Interviewer: The target is a TubC N-terminal docking domain-containing protein.

Target sequence: MTPLEIWIECRRNRITLAVDGDRLTWRGPKDAADRLLPVMRTNREALRECARELAGLPIEDGPFLPFVPCLTPEQMKEWQKELFDAVTELARLEHWTDAHYDNVVLTVERQPVSTLRPDLTYFRERLAKVRTPHKS

Starting minibinder: SDEEEVREYYRNMFESEIQEHRDVLEAIEAGEKYGGVYDVDDDEPEYEFDHIKNSREQIAYYASLIATVYGR

A model of the two together, with the target as the first chain:
Amino acid sequence: MTPLEIWIECRRNRITLAVDGDRLTWRGPKDAADRLLPVMRTNREALRECARELAGLPIEDGPFLPFVPCLTPEQMKEWQKELFDAVTELARLEHWTDAHYDNVVLTVERQPVSTLRPDLTYFRERLAKVRTPHKS
Amino acid sequence: SDEEEVREYYRNMFESEIQEHRDVLEAIEAGEKYGGVYDVDDDEPEYEFDHIKNSREQIAYYASLIATVYGR
């Protein structure tokens, strides 16, 4: 199995993979994890790099969990500002209505810490597509 | 349209998160064992993890986001 195939199979079995520096962790149903552990261990390094490359996809790590990243208030504000700037620039380039812009800004202000990276990745990718006309 | 694409992105993301967490709660109710957080190389958990509390809180939070963005 390729690293991406392993990652997809984990998601199908409700196994959440996370990367912390050089560590690869999992959580989820024990029976499914026990079946997949041999292939995860054999491919640990490649799977870790695959999971790191997929950073920005929704990963469950909400603010009430021991696994929540230890972000300082300053780091959280920095990520929120980067997301706000990306949203604002995209709204300008794509000519969003004021109502739509206001709704997205409200979402940026209220979203959980765990969704900031996926959203920032999403909006940065959309900005790159708008700014870089070669798309094929 | 561009506005519709962004709205679909958020709605789909939040609804998918809710459904995934409902599936977790149903699996636990059916007796599926969920463990803590493990390093891939370790046989014992590094941290305890309250899967039921987590999934209930995530459902409530994403439902609140849907209500804020779409339930107006």

Designer: Every structure and effect on binding here comes from computation, not experiment.

Interviewer: If the binder takes A to W at position 27 and Y to H at 38, does binding suffer?

Designer: Yes, it is predicted to. W27 packs against target R14 and P29, where alanine only grazes R14. H38 keeps tyrosine's packing and backbone hydrogen bond with target W26. These contacts don't explain the loss, and the start remains our reference.

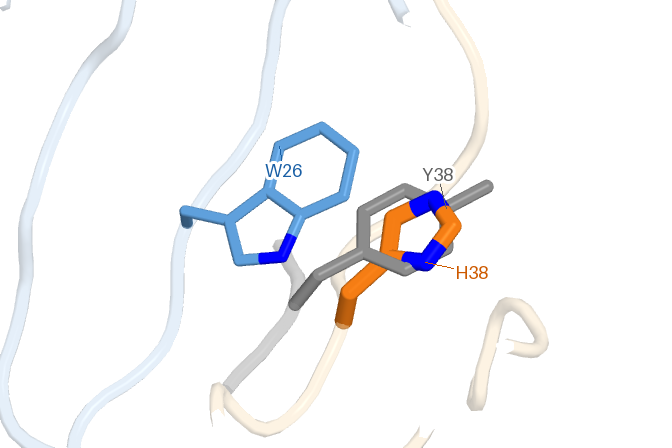
Y to H at 38 beside target W26, overlaid, with the old side chain gray, the new orange and the target blue. The close-ups each come from a single predicted structure, whose polar contacts are dashed; some don't hold up in repeat predictions, and the text doesn't count them.

Interviewer: Do E to S at 32 and L to R at 65 make a weaker binder?

Designer: Yes, in the prediction. Loop residue 32 loses its packing on target P29, while R65, in the second helix, trades light contacts for a hydrogen bond to target T107. Either could be responsible.

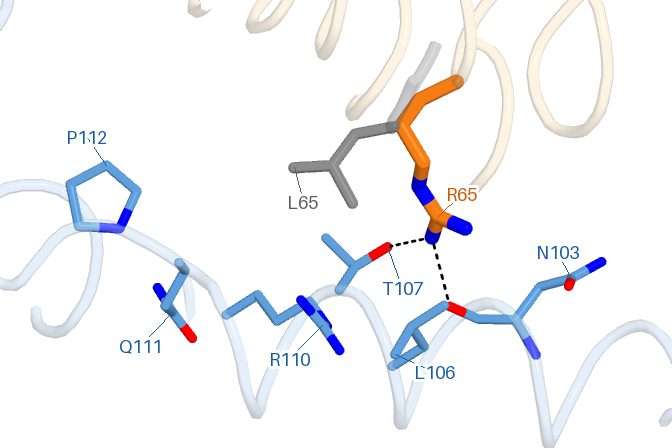
L to R at 65, near target T107, R110, Q111 and P112.

Interviewer: Are Y to L at 34 and R to T at 72 expected to enhance or reduce affinity?

Designer: To reduce it. L34 keeps target P29 but loses G28, and T72 gives up a glancing contact with target N103. Binder K33 also loses its backbone hydrogen bond to target K30, which may loosen the loop.

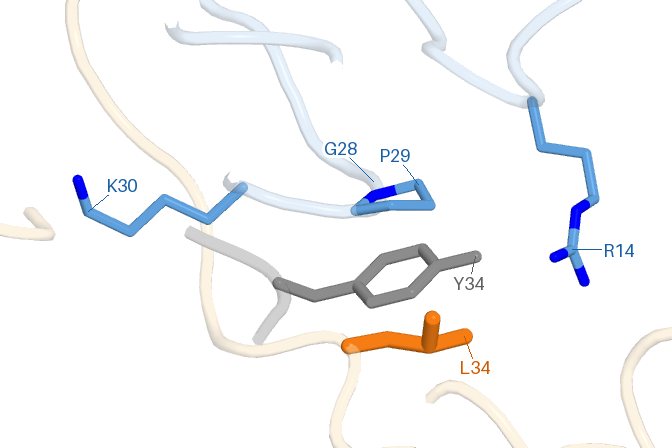
Y to L at 34, near target G28, P29 and K30.

Interviewer: Is D to P at 2 deleterious?

Designer: No, it is predicted to help, and this mutant becomes the reference. At the start of the first helix, aspartate forms a salt bridge with target R126 but sits near the negative E94. Proline still packs on E94, plausibly without the repulsion.

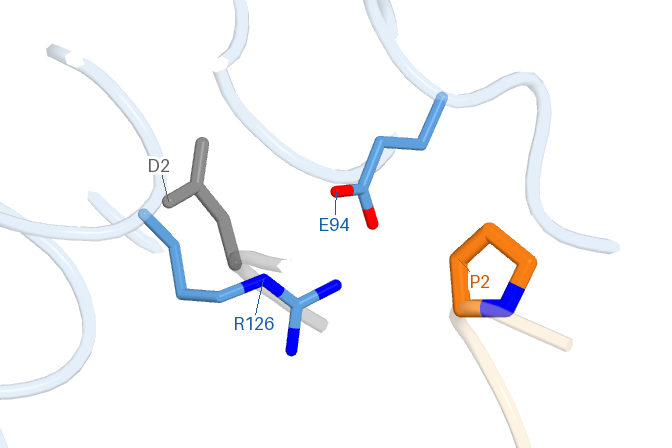
D to P at 2, overlaid beside target E94 and R126.

Interviewer: Would V to L at 6 strengthen the grip?

Designer: No, the modelled grip weakens. This first-helix residue keeps target W96 and F123 but exchanges H100 for Y122, and binder E3 loses its hydrogen bonds to target T97. Leucine may be too bulky here.

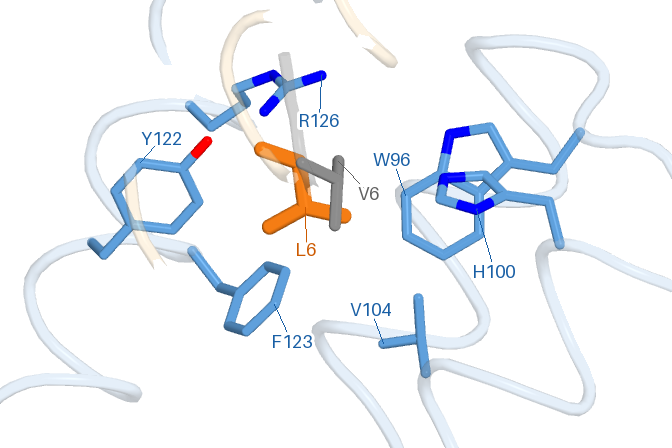
V to L at 6, among target W96, H100, Y122 and F123.

Interviewer: With Y to L at 34 alone, would binding suffer?

Designer: No, predicted binding holds steady, and the reference stays. Leucine again keeps target P29 without G28, suggesting that the aromatic ring is dispensable.

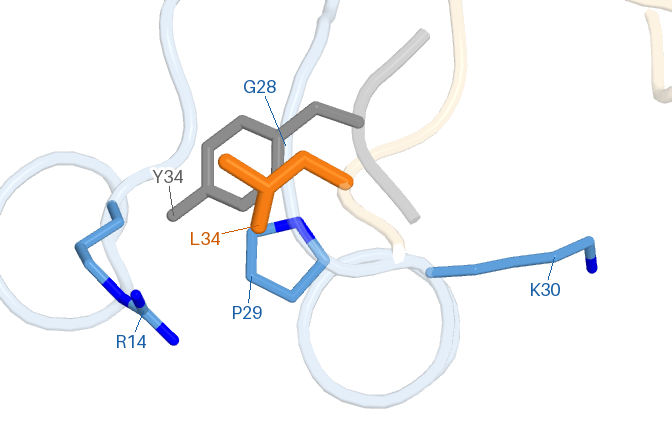
Y to L at 34, beside target R14, G28 and P29.

Interviewer: Does V to I at 6 weaken the binder?

Designer: Yes, it is computed to. Isoleucine keeps all of valine's partners and adds target Y122 and R126, so lost contacts are no explanation. Both larger residues fare worse, which hints at a size limit.

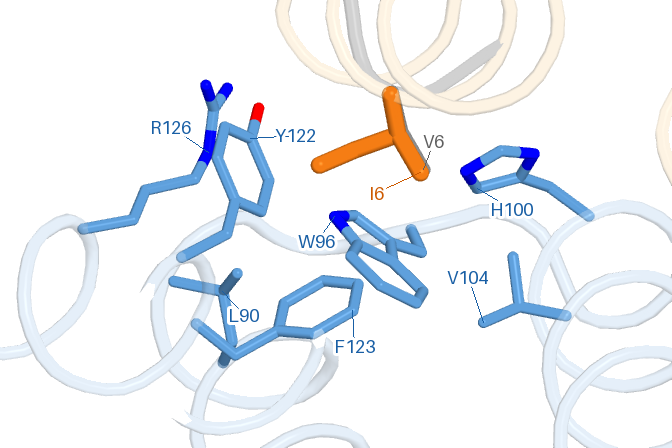
V to I at 6, among target W96, H100, Y122, F123 and R126.

Interviewer: Should Y to R at 9 with E to V at 20 raise or lower affinity?

Designer: They are expected to lower it. Y9 hydrogen-bonds to target D119 and lies against Y122, whereas arginine finds no stable partner. Further along the helix, residue 20 leaves target P63 and only brushes R11. The binder shifts, losing contacts at its own P2 and E3.

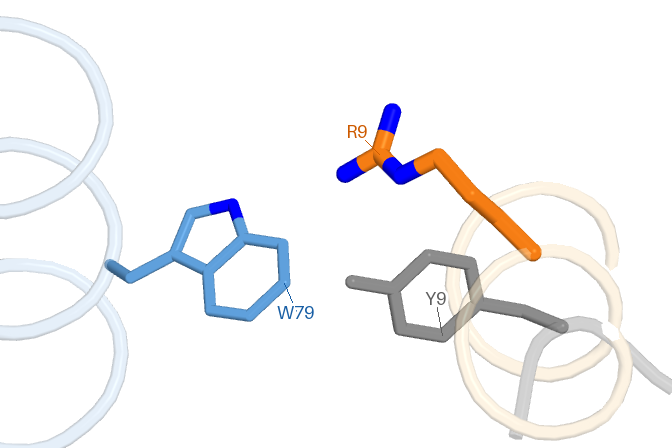
Y to R at 9, overlaid near target W79.

Interviewer: Are Y to E at 9 and D to P at 41 deleterious?

Designer: Yes, severely so in the prediction. No reliable pose emerges, so I can only infer why. Glutamate could repel target D119, and proline cannot make the salt bridge that binder D41 forms with target R44.

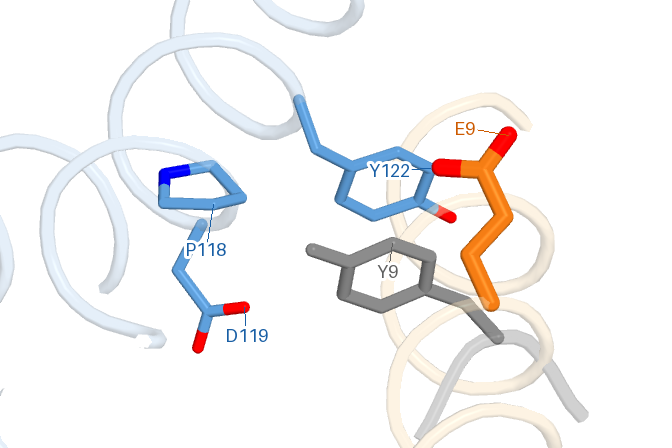
Y to E at 9, laid onto the earlier pose beside target P118, D119 and Y122.

Interviewer: Would Y to F at 9 tighten the hold?

Designer: No, the predicted hold weakens. Phenylalanine lacks the hydroxyl that bonds to target D119, and it has no lasting contact as the binder shifts. That hydrogen bond probably helps anchor the reference pose.

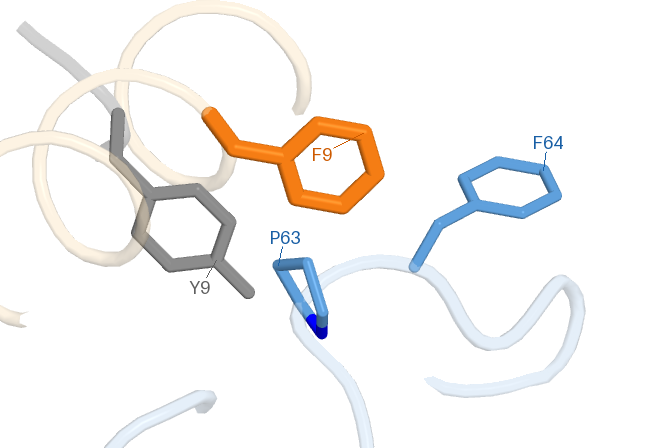
Y to F at 9, overlaid near target P63 and F64.

Interviewer: If E goes to Y at 3, does binding suffer?

Designer: Yes, computed binding falls. Glutamate packs against target W96 and H100 and hydrogen-bonds to T97, including its backbone. Tyrosine rests on target H100 and V104, which apparently cannot make up for those bonds.

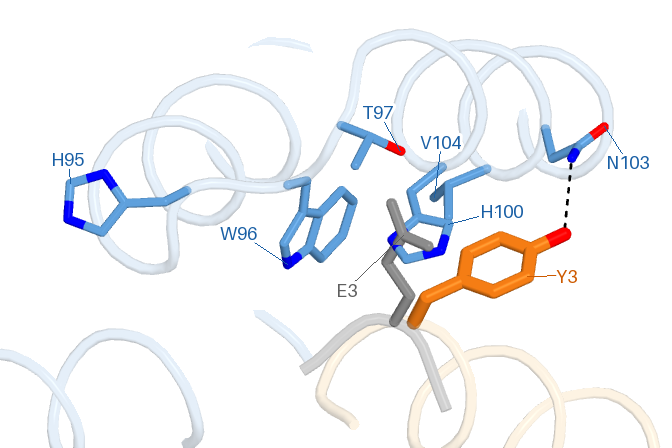
E to Y at 3, near target W96, T97, H100 and V104.

Interviewer: Do E to I at 3 and V to L at 40 make a weaker binder?

Designer: Yes, by prediction. I3 loses glutamate's contacts, and the pose moves. In the loop, L40 keeps valine's backbone bonds and its packing on target L24, M40 and R41, and adds R44. I suspect position 3, but the pair doesn't isolate it.

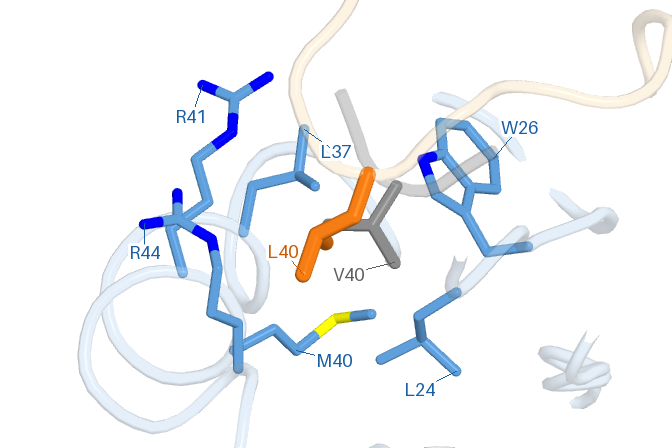
V to L at 40, among target L24, M40, R41 and R44.

Interviewer: Are R to K at 7 and E to L at 46 expected to enhance or reduce affinity?

Designer: To enhance it, and both enter the reference. K7 packs against target H100, where arginine makes a hydrogen bond. Loop residue L46 replaces a salt bridge to target R23 with packing, while binder D39 also settles against R23. Arginine's hydrocarbon stem can suit a nonpolar neighbour, though either substitution may supply the gain.

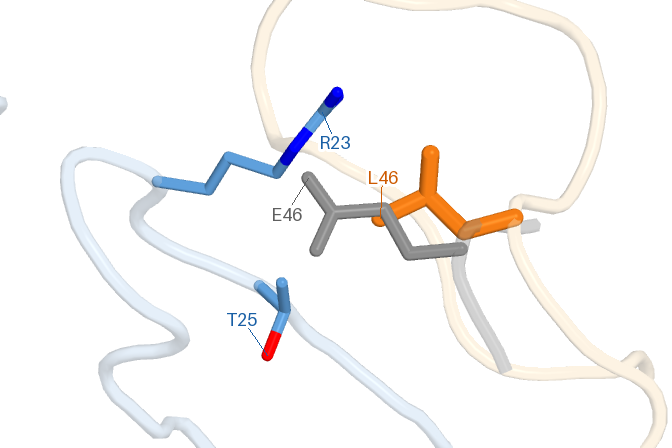
E to L at 46, beside target R23 and T25.

Interviewer: Is L to V at 46 deleterious?

Designer: No, it is predicted to be neutral. Valine also rests on target R23, so a smaller nonpolar group seems sufficient. The reference keeps leucine.

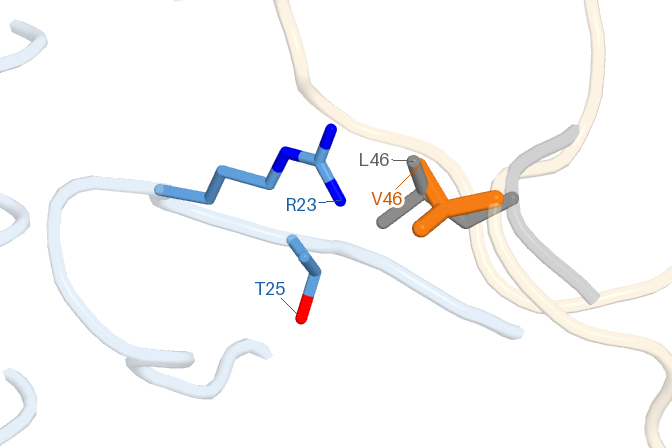
L to V at 46, beside target R23 and T25.

Interviewer: Would P to Y at 2 with E to F at 20 strengthen the grip?

Designer: Yes, the modelled grip strengthens, making this the reference. F20 trades a salt bridge with target R11 for packing on R11 and R14, and aromatic rings often pair well with arginine. The pose shifts, with binder S16 bonding to target R11 and binder A27 meeting R14. Y2 loses proline's contacts with target E94 and R126, and binder E3 lets go of target W96 and T97. The new packing may outweigh those losses, but neither substitution can take sole credit.

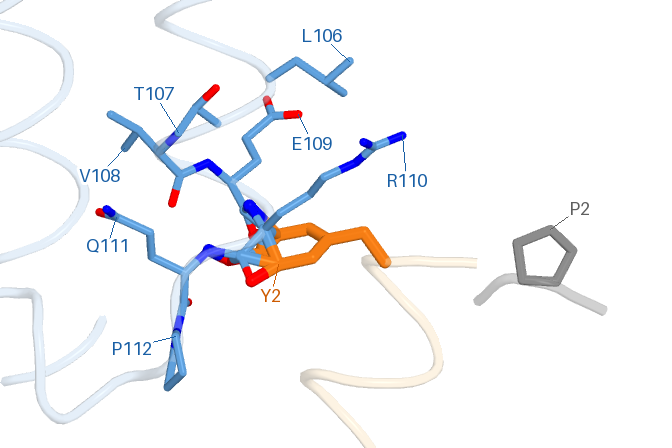
P to Y at 2, overlaid near target residues L106 to P112.

Interviewer: With Y to D at 2 and Y to L at 62, would binding suffer?

Designer: Yes, it is predicted to. In another shifted pose, D2 regains the salt bridge to target R126 and the like-charge encounter with E94. L62, in the second helix, reaches target P112. Neither tyrosine has a stable partner to lose, so repulsion or the shift itself may be the cost.

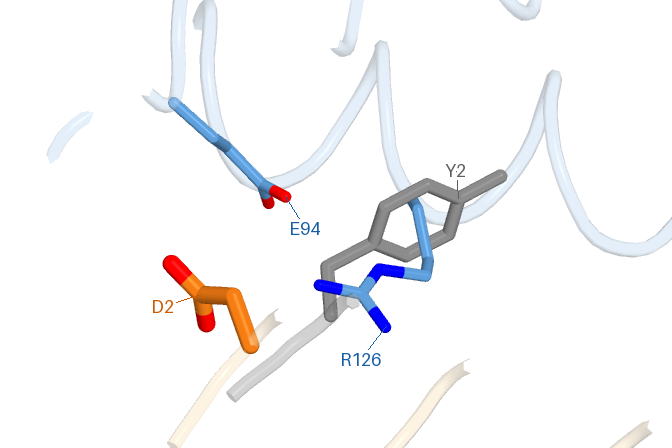
Y to D at 2, overlaid beside target E94 and R126.

Interviewer: Do Y to R at 2 and Y to T at 34 weaken the binder?

Designer: Yes, computed binding is weaker. Residue 2 goes from no firm contact to skimming target R126. T34 keeps target G28 but loses P29, which tyrosine and leucine both reach. The binder moves and its S16 loses the bond to target R11, so several causes are possible.

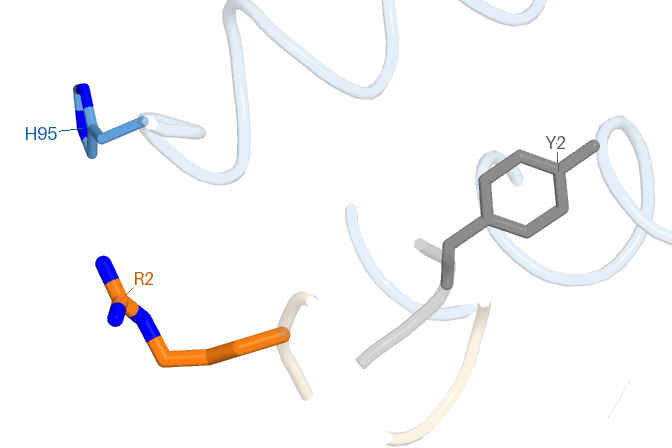
Y to R at 2, overlaid near target H95.

Interviewer: Which design comes out best overall?

Designer: The one that differs from the start by D to Y at 2, R to K at 7, E to F at 20 and E to L at 46. It is predicted to bind far better than the start, with a confidently modelled interface.

Its sequence: SYEEEVKEYYRNMFESEIQFHRDVLEAIEAGEKYGGVYDVDDDEPLYEFDHIKNSREQIAYYASLIATVYGR

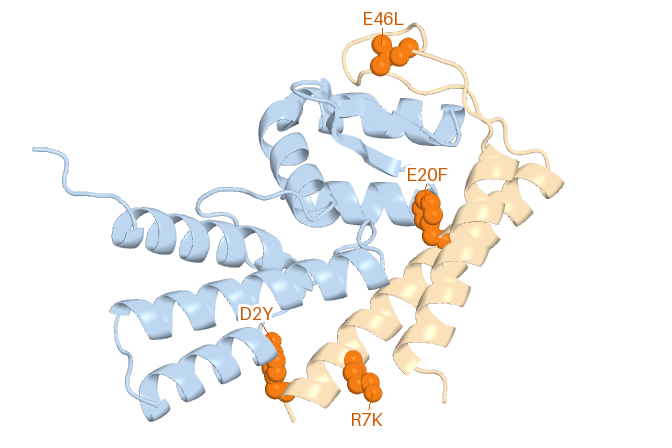
The final complex, with the target pale blue, the binder pale orange and side chains that differ from the start as orange spheres.

Interviewer: What does this target want from a binder?

Designer: The predictions favor a loop that pairs with the target's backbone, through binder K33, Y38 and V40 against target K30, W26 and L24. They also favor partners for its many arginines. Acidic binder residues 17, 32, 39, 41 and 43 form salt bridges with target R11, R14, R23, R44 and R41, respectively. Packing complements those charges: an aromatic at binder 20 against target R11 and R14, leucine or valine at 46 against R23, and binder F49 and H51 against target R27. Binder position 34 suits tyrosine or leucine, which reach target P29.

In the earlier pose, the predictions favor keeping binder E3 and Y9 for their hydrogen bonds, and they disfavor enlarging V6. They also argue against an acid at binder position 2, where it can end up beside target E94.